User: This nanobody covers a patch of helices, strand and loops on a polymerase nucleotidyl transferase domain-containing protein from a Thermoproteota archaeon.

Target: MRKGFLRRVREREERRISALRKILEDIKGKEIAIILFGSRARGESSASSDFDILAIVRDQRVSNELKEALRKERIPSDLHIFRLEEAKELLPSSSILLDALQEGLLLLDGLGIENLIEEAKNLKKRGIGRVKGGWKIAVS

Starting nanobody: DVQLQASGGGSVQAGGSLRLSCVASQNISSFNYMGWYRQVPGSQRERVALIVEDNLVYAGSVEGRFTISRDNAKNSIYLQMNNLKPEDSAVYYCRAGNLNSYWGQGTQVTVSS

A model of the two together, with the target as the first chain:
Amino acid sequence: MRKGFLRRVREREERRISALRKILEDIKGKEIAIILFGSRARGESSASSDFDILAIVRDQRVSNELKEALRKERIPSDLHIFRLEEAKELLPSSSILLDALQEGLLLLDGLGIENLIEEAKNLKKRGIGRVKGGWKIAVS
Amino acid sequence: DVQLQASGGGSVQAGGSLRLSCVASQNISSFNYMGWYRQVPGSQRERVALIVEDNLVYAGSVEGRFTISRDNAKNSIYLQMNNLKPEDSAVYYCRAGNLNSYWGQGTQVTVSS
């Protein structure tokens, strides 16, 4: 019984990861960047953990395609979508953007967001980011 | 199509208080950010207060005097402005965004000496 349960949990997890890879391949070449963050990016996840996903888009049309693909494949996800200019403006004040861009795994970069990631890491060097008990954000 | 309706402006003497309200035409939990900006004639709009997720961000000139808040059930955000000064006189605009940015019509705040 216990071995059968653990086997089915592992098989479901492998299916979800394989489906995610297929989704990323299908949207490759579009103007979208995708970052996995949270517990799965830190290697701390369980099979019950959602996929915390940051998507940065130039245009909202691509975000709808991603939403539908995740739903169709039944990937349990907490999806956060920002337009590129919005992400640049909000980065110092958003716990989501700080977490994903400072500690996340870049899965796809169809926008060239390396400067945004570097800005996020420079903010981390200034102490803006994840701290004990929460987040320190730029207040002005 | 998002509509923002700002209200609560008026005239008050220095040291007084005002409360601004901004009502959205849709569920405000869907926005990545919401807040207040102000503009005096001849200047650019400046950020006054912003809500980003659960984070509250204030301009240095209003910190300790102004408080931004939200009420999701009423699709509204508020700006409580205490200890008002003549330099707070401006047209105040609410702003919200989710991929696109939306602005309310302004509401005038006038603080007299």
């Amino acid at each position: 019984m216990r071995k059968g349960f653990l086997r089915r949990v592992r098989e479901r997890e492998e299916r979800r990861i394989s489906a995610l890879r297929k989704i990323l391949e299908d949207i490759k070449g579009k103007e979208i960047a995708i970052i996995l963050f949270g517990s799965r990016a830190r290697g701390e996840s369980s099979a019950s953990s959602d996929f915390d996903i940051l998507a940065i888009v130039r245009d909202q049309r691509v975000s709808n395609e991603l939403k539908e693909a995740l739903r169709k494949e039944r990937i349990p996800s907490d999806l956060h979508i920002f337009r590129l200019e919005e992400a640049k403006e909000l980065l110092p004040s958003s716990s989501i953007l700080l977490d994903a861009l400072q500690e996340g795994l870049l899965l796809l970069d169809g926008l060239g967001i390396e400067n945004l990631i570097e800005e996020a890491k420079n903010l981390k060097k200034r102490g803006i980011g994840r701290v004990k008990g929460g987040w320190k954000i730029a207040v002005s | 199509d998002v509509q923002l309706q700002a209200s609560g402006g008026g005239s008050v003497q220095a040291g007084g208080s005002l409360r601004l309200s901004c009502v959205a035409s849709q569920n405000i939990s869907s926005f990545n950010y919401m807040g207040w900006y102000r503009q005096v004639p001849g200047s650019q709009r400046e950020r006054v207060a912003l809500i980003v997720e659960d984070n509250l961000v204030y301009a240095g000139s209003v910190e300790g005097r102004f408080t931004i808040s939200r009420d999701n059930a009423k699709n509204s955000i508020y700006l409580q402005m205490n200890n008002l000064k003549p330099e707070d006189s401006a047209v105040y605009y609410c702003r919200a965004g989710n991929l696109n940015s939306y602005w309310g019509q302004g509401t005038q705040v006038t603080v007299s000496s």

What lies in that patch?

Expert: The target offers a strand at Ile81 to Arg83, helical Glu86, Glu89 and Leu90, the Ser93 to Ile96 stretch, and a C-terminal loop. All structures and binding effects here are predictions, with no binder made or tested. Numbering is sequential along each chain. Mutated residues are the binder's, and those they touch are the target's. The parent is the best design so far.

User: What does Asn32Arg+Tyr33Trp+Leu99Gly do?

Expert: In CDR1, Asn32 hydrogen-bonds to Glu86 and the Ile81 backbone, while Tyr33 rests on Glu86 and Leu90. CDR3's Leu99 covers Gln60 and the strand. The candidate ranks better and becomes the parent. Arg32 forms a salt bridge with Glu86, and Trp33 hydrogen-bonds to it and reaches Glu89. The binder's framework Tyr37 and Arg47 also engage Glu89. Better pairing with these acids may outweigh the lost leucine packing.

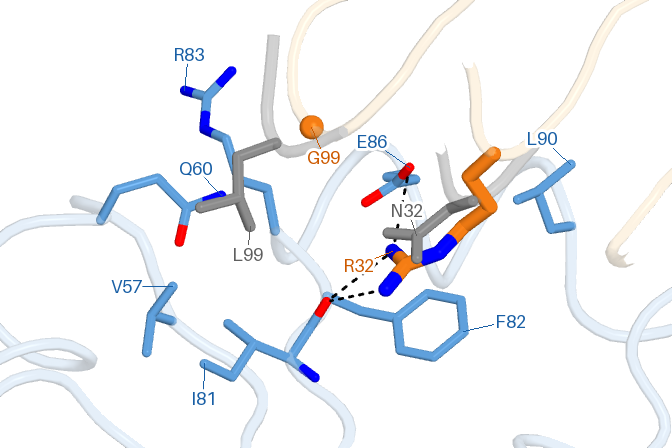
Leu99Gly and Asn32Arg near target Ile81, Phe82 and Glu86, with old side chains gray, new ones orange and target residues blue. Throughout, dashed lines are the polar contacts of just the one model drawn; the text goes by what most predictions agree on, which may be fewer bonds.

User: And Val52Asn+Leu56Ser?

Expert: Both lie in CDR2, where Val52 sits against Leu90, Ser93 and Ser94, and Leu56 has no lasting contact. The calculation strongly disfavors the pair and finds no reliable binding mode. A polar amide may suit valine's snug site poorly.

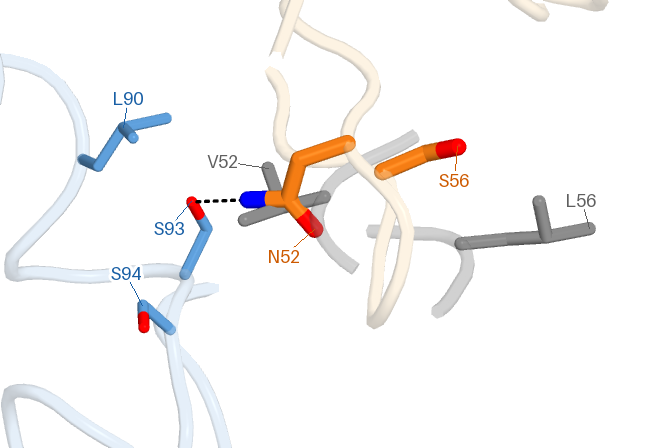
Val52Asn and Leu56Ser with target Leu90, Ser93 and Ser94.

User: How about Val57Trp+Ala59Val?

Expert: Val57 lies along Ile137, Ala138 and Val139, and Ala59 grazes Val139. This candidate is expected to be a much weaker binder. Trp57 reaches Ser93 and Ser140, but both it and the binder's Arg47 lose Val139. The large ring may shift the fit against the loop.

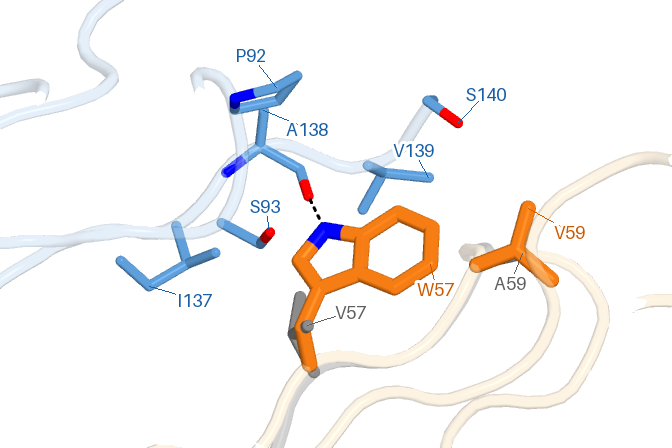
Val57Trp and Ala59Val beside target Ser93 and Ile137 to Ser140.

User: What happens with Tyr58Gly+Ala59Tyr+Asn98Tyr?

Expert: Tyr58 and Ala59 only brush Val139, and Asn98 brushes Glu86. The result ranks far worse. The new tyrosines remain peripheral. Despite added packing on Leu90, the binder's Glu53 loses its Ser94 hydrogen bond and Val57 leaves Ile137 and Ala138, suggesting that CDR2 is displaced.

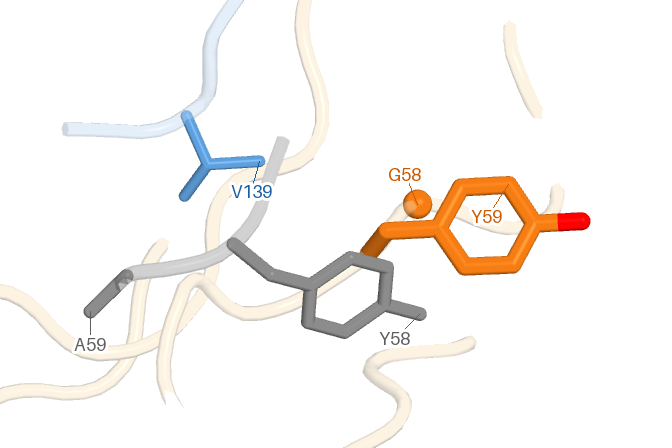
Ala59Tyr and Tyr58Gly near target Val139, with the old binder superimposed on the new pose.

User: What about Trp33Tyr+Val52Ser+Gly99Tyr?

Expert: Trp33 spans Glu86, Glu89 and Leu90, Val52 meets Leu90 and the serines, and Gly99's backbone bonds to Glu86. These mutations are predicted to destabilize the complex greatly, leaving its arrangement uncertain. Smaller side chains at 33 and 52 could cost packing, but no single cause is isolated.

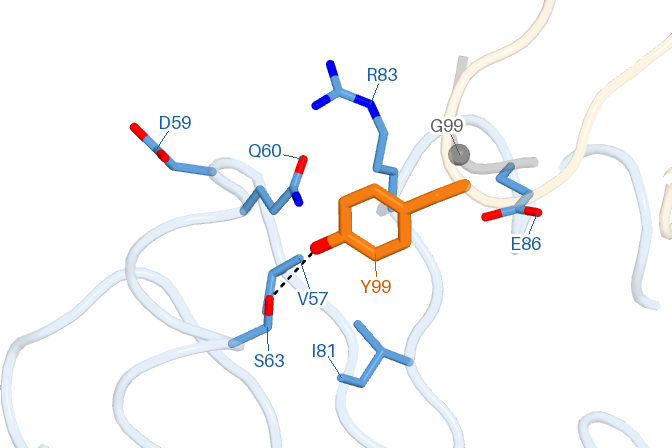
Gly99Tyr near target Gln60, Ile81, Arg83 and Glu86.

User: And Glu53Lys+Leu56Met+Arg95His?

Expert: Glu53 hydrogen-bonds to Ser94 and touches Ile96, Leu56 has no regular partner, and Arg95 forms a salt bridge with Glu89. The candidate ranks far worse, with no dependable placement. Lysine cannot accept hydrogen bonds as glutamate does, and the shorter, mostly neutral histidine probably gives up the salt bridge.

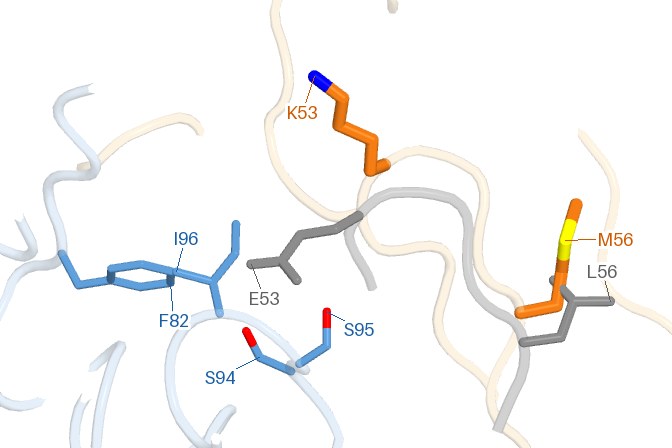
Glu53Lys and Leu56Met with target Phe82 and Ser94 to Ile96.

User: How does Leu50Val+Val57Ile fare?

Expert: Leu50 skims Ser93, and Val57 lines the C-terminal loop. Much weaker binding is expected. Val50 loses contact, and Ile57 trades Ala138 for Ser93. The binder's Asn55 regains a bond to Ser93, but Arg32 loses its Glu86 salt bridge, and Tyr37 and Arg47 lose contacts with Glu89. Even conservative mutations may tilt the binder away from the acids.

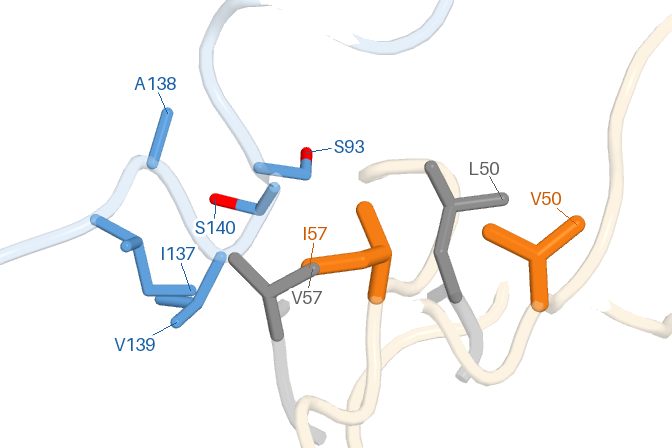
Val57Ile and Leu50Val near target Ser93 and Ile137 to Ser140.

User: What of Glu53Leu+Asn98Trp?

Expert: Glu53 engages Ser94 and Ile96, while Asn98 hardly meets Glu86. The pair is heavily disfavored by the calculation, and no convincing complex emerges. Leucine's side chain cannot hydrogen-bond to serine, which may matter, though the tryptophan could contribute.

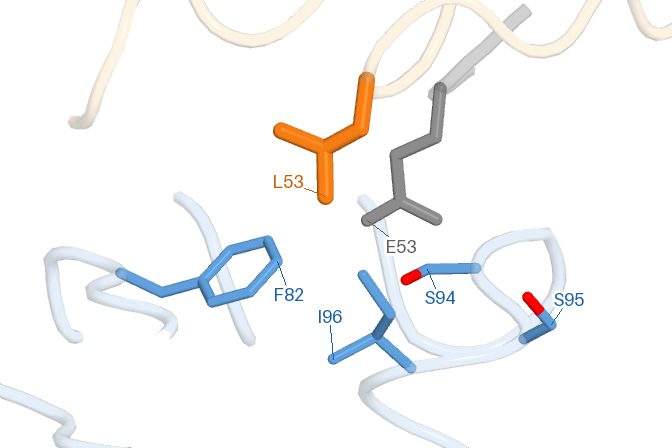
Glu53Leu beside target Phe82 and Ser94 to Ile96.

User: What does Asn55Arg+Gly99Leu do?

Expert: Asn55 lightly touches Ser95 and Ile137, and Gly99 offers only its backbone bond to Glu86. The pair is predicted to stabilize the complex and becomes the parent. Arg55 lies against Trp135 and Ile137, Leu99 again covers Gln60 and the strand, and the binder's Glu53 gains a bond to Ser95. Both longer side chains probably help by burying nonpolar surface, though their shares are unknown.

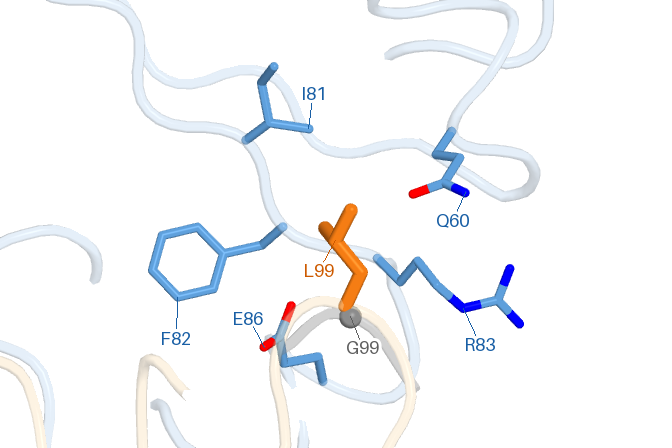
Gly99Leu with target Gln60, Ile81 to Arg83 and Glu86.

User: And Val52Arg+Leu56Met?

Expert: Val52 rests on Ser93 and Ser94, while Leu56 still lacks a partner. This ranks far below the new parent and has no trustworthy docking. Arginine may be too long and polar for the site.

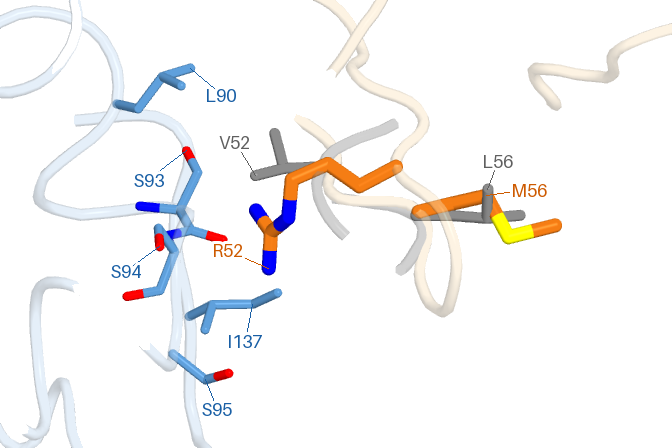
Val52Arg and Leu56Met near target Leu90, Ser93 and Ser94, overlaid on the parent's pose.

User: How about Trp33Tyr+Leu56Tyr?

Expert: Trp33 bonds to Glu86 and leans on Leu90, unlike Leu56, which holds nothing steadily. The expectation is a far weaker binder, with its position unresolved. Tyrosine may replace the indole poorly, but it is tolerated in the starting design, so position 56 is also suspect.

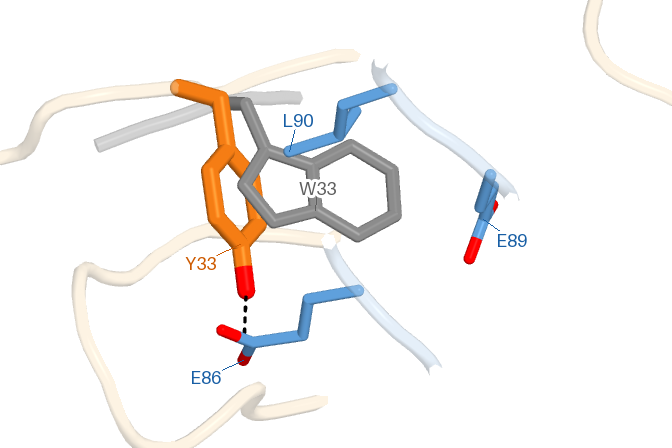
Trp33Tyr against target Glu86, Glu89 and Leu90.

User: What happens with Leu56Tyr+Val57Phe?

Expert: Of the two, only Val57 has steady contacts, from Ile137 to Val139. The calculation disfavors this candidate by a wide margin. Tyr56 finds no partner, and Phe57 touches Ser93 and Ile137 but loses Ala138 and Val139. The binder's Arg47 also leaves Val139, and Glu53 loses its Ser95 bond. Again, extra bulk seems to unsettle the fit.

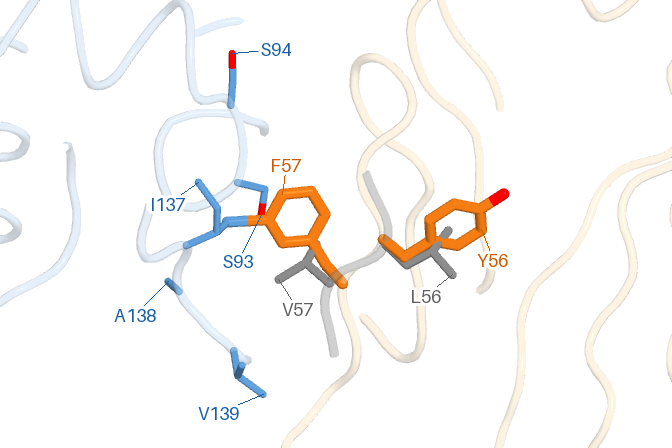
Val57Phe and Leu56Tyr near target Ser93 and Ile137 to Val139.

User: And Tyr58Gly+Leu99Ile+Asn100Val?

Expert: Leu99 covers Gln60 and the strand, while Tyr58 grazes Val139 and Asn100 grazes Arg83. The trio ranks much worse and cannot be placed reliably. Isoleucine's branching may fit badly, or glycine may loosen CDR2, but the contacts cannot settle this.

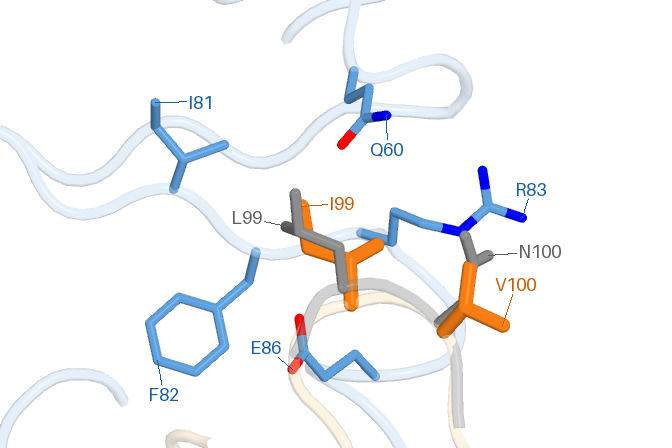
Leu99Ile and Asn100Val near target Gln60 and Ile81 to Arg83, overlaid on the parent's pose.

User: What about Val57Tyr+Leu99Tyr?

Expert: Val57 holds the C-terminal loop and Leu99 the strand. A large destabilization of the complex is predicted, with no clear binding geometry. Rings may crowd sites that accommodate smaller aliphatic side chains.

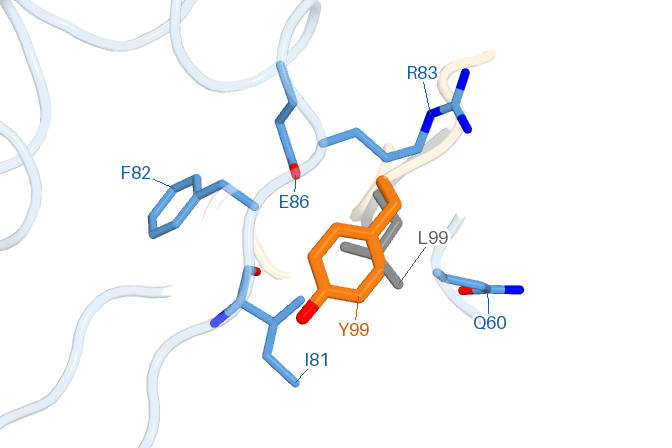
Leu99Tyr near target Gln60 and Ile81 to Arg83, overlaid on the parent's pose.

User: And Leu56Trp+Val57Phe+Leu99Tyr?

Expert: The same loop and strand contacts are involved, along with the unengaged Leu56. This candidate is strongly disfavored by the calculation and lacks a credible pose. Crowding is again plausible, though no one ring can be blamed.

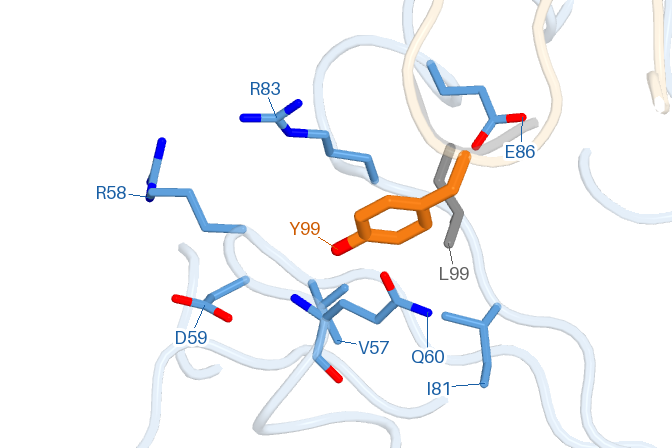
Leu99Tyr among target Gln60, Ile81, Arg83 and Glu86.

User: Which design is best overall?

Expert: The one carrying Asn32Arg+Tyr33Trp+Asn55Arg, with Leu99 restored. It ranks better than the start, and its interface is predicted with confidence.

Final nanobody: DVQLQASGGGSVQAGGSLRLSCVASQNISSFRWMGWYRQVPGSQRERVALIVEDRLVYAGSVEGRFTISRDNAKNSIYLQMNNLKPEDSAVYYCRAGNLNSYWGQGTQVTVSS

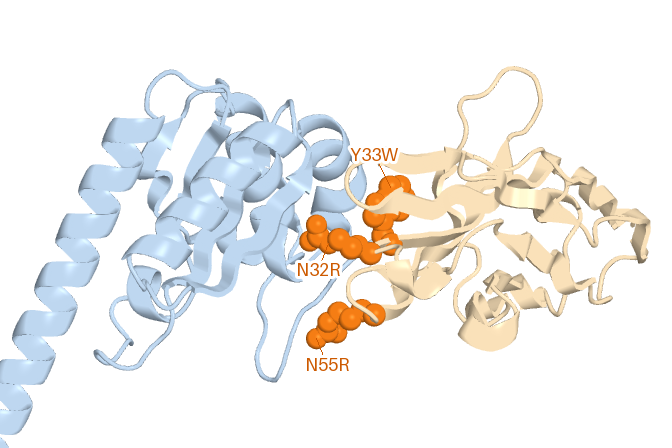
The whole final complex, with the target pale blue, the binder pale orange and side chains that differ from the start as orange spheres.

User: What does this target want from a binder?

Expert: The predictions favor hydrogen-bond donors and positive charge facing the target's acids: Trp33 at Glu86, and Tyr37, Arg47 and Arg95 at Glu89. Arg32 ends up holding only the Ile81 backbone. They favor compact Val52 and the acceptor Glu53 at the serines, long Arg55 against Trp135 and Ile137, small Val57 on the C-terminal loop, and Leu99 over the strand.

They disfavor candidates with polar residues at 52, no carboxylate at 53, anything larger than valine at 57, or tyrosine or isoleucine at 99. Every candidate altering Leu56 or Tyr58 also ranks far worse, despite their scant contact. All mutations come in combinations, so these single-position preferences remain inferences.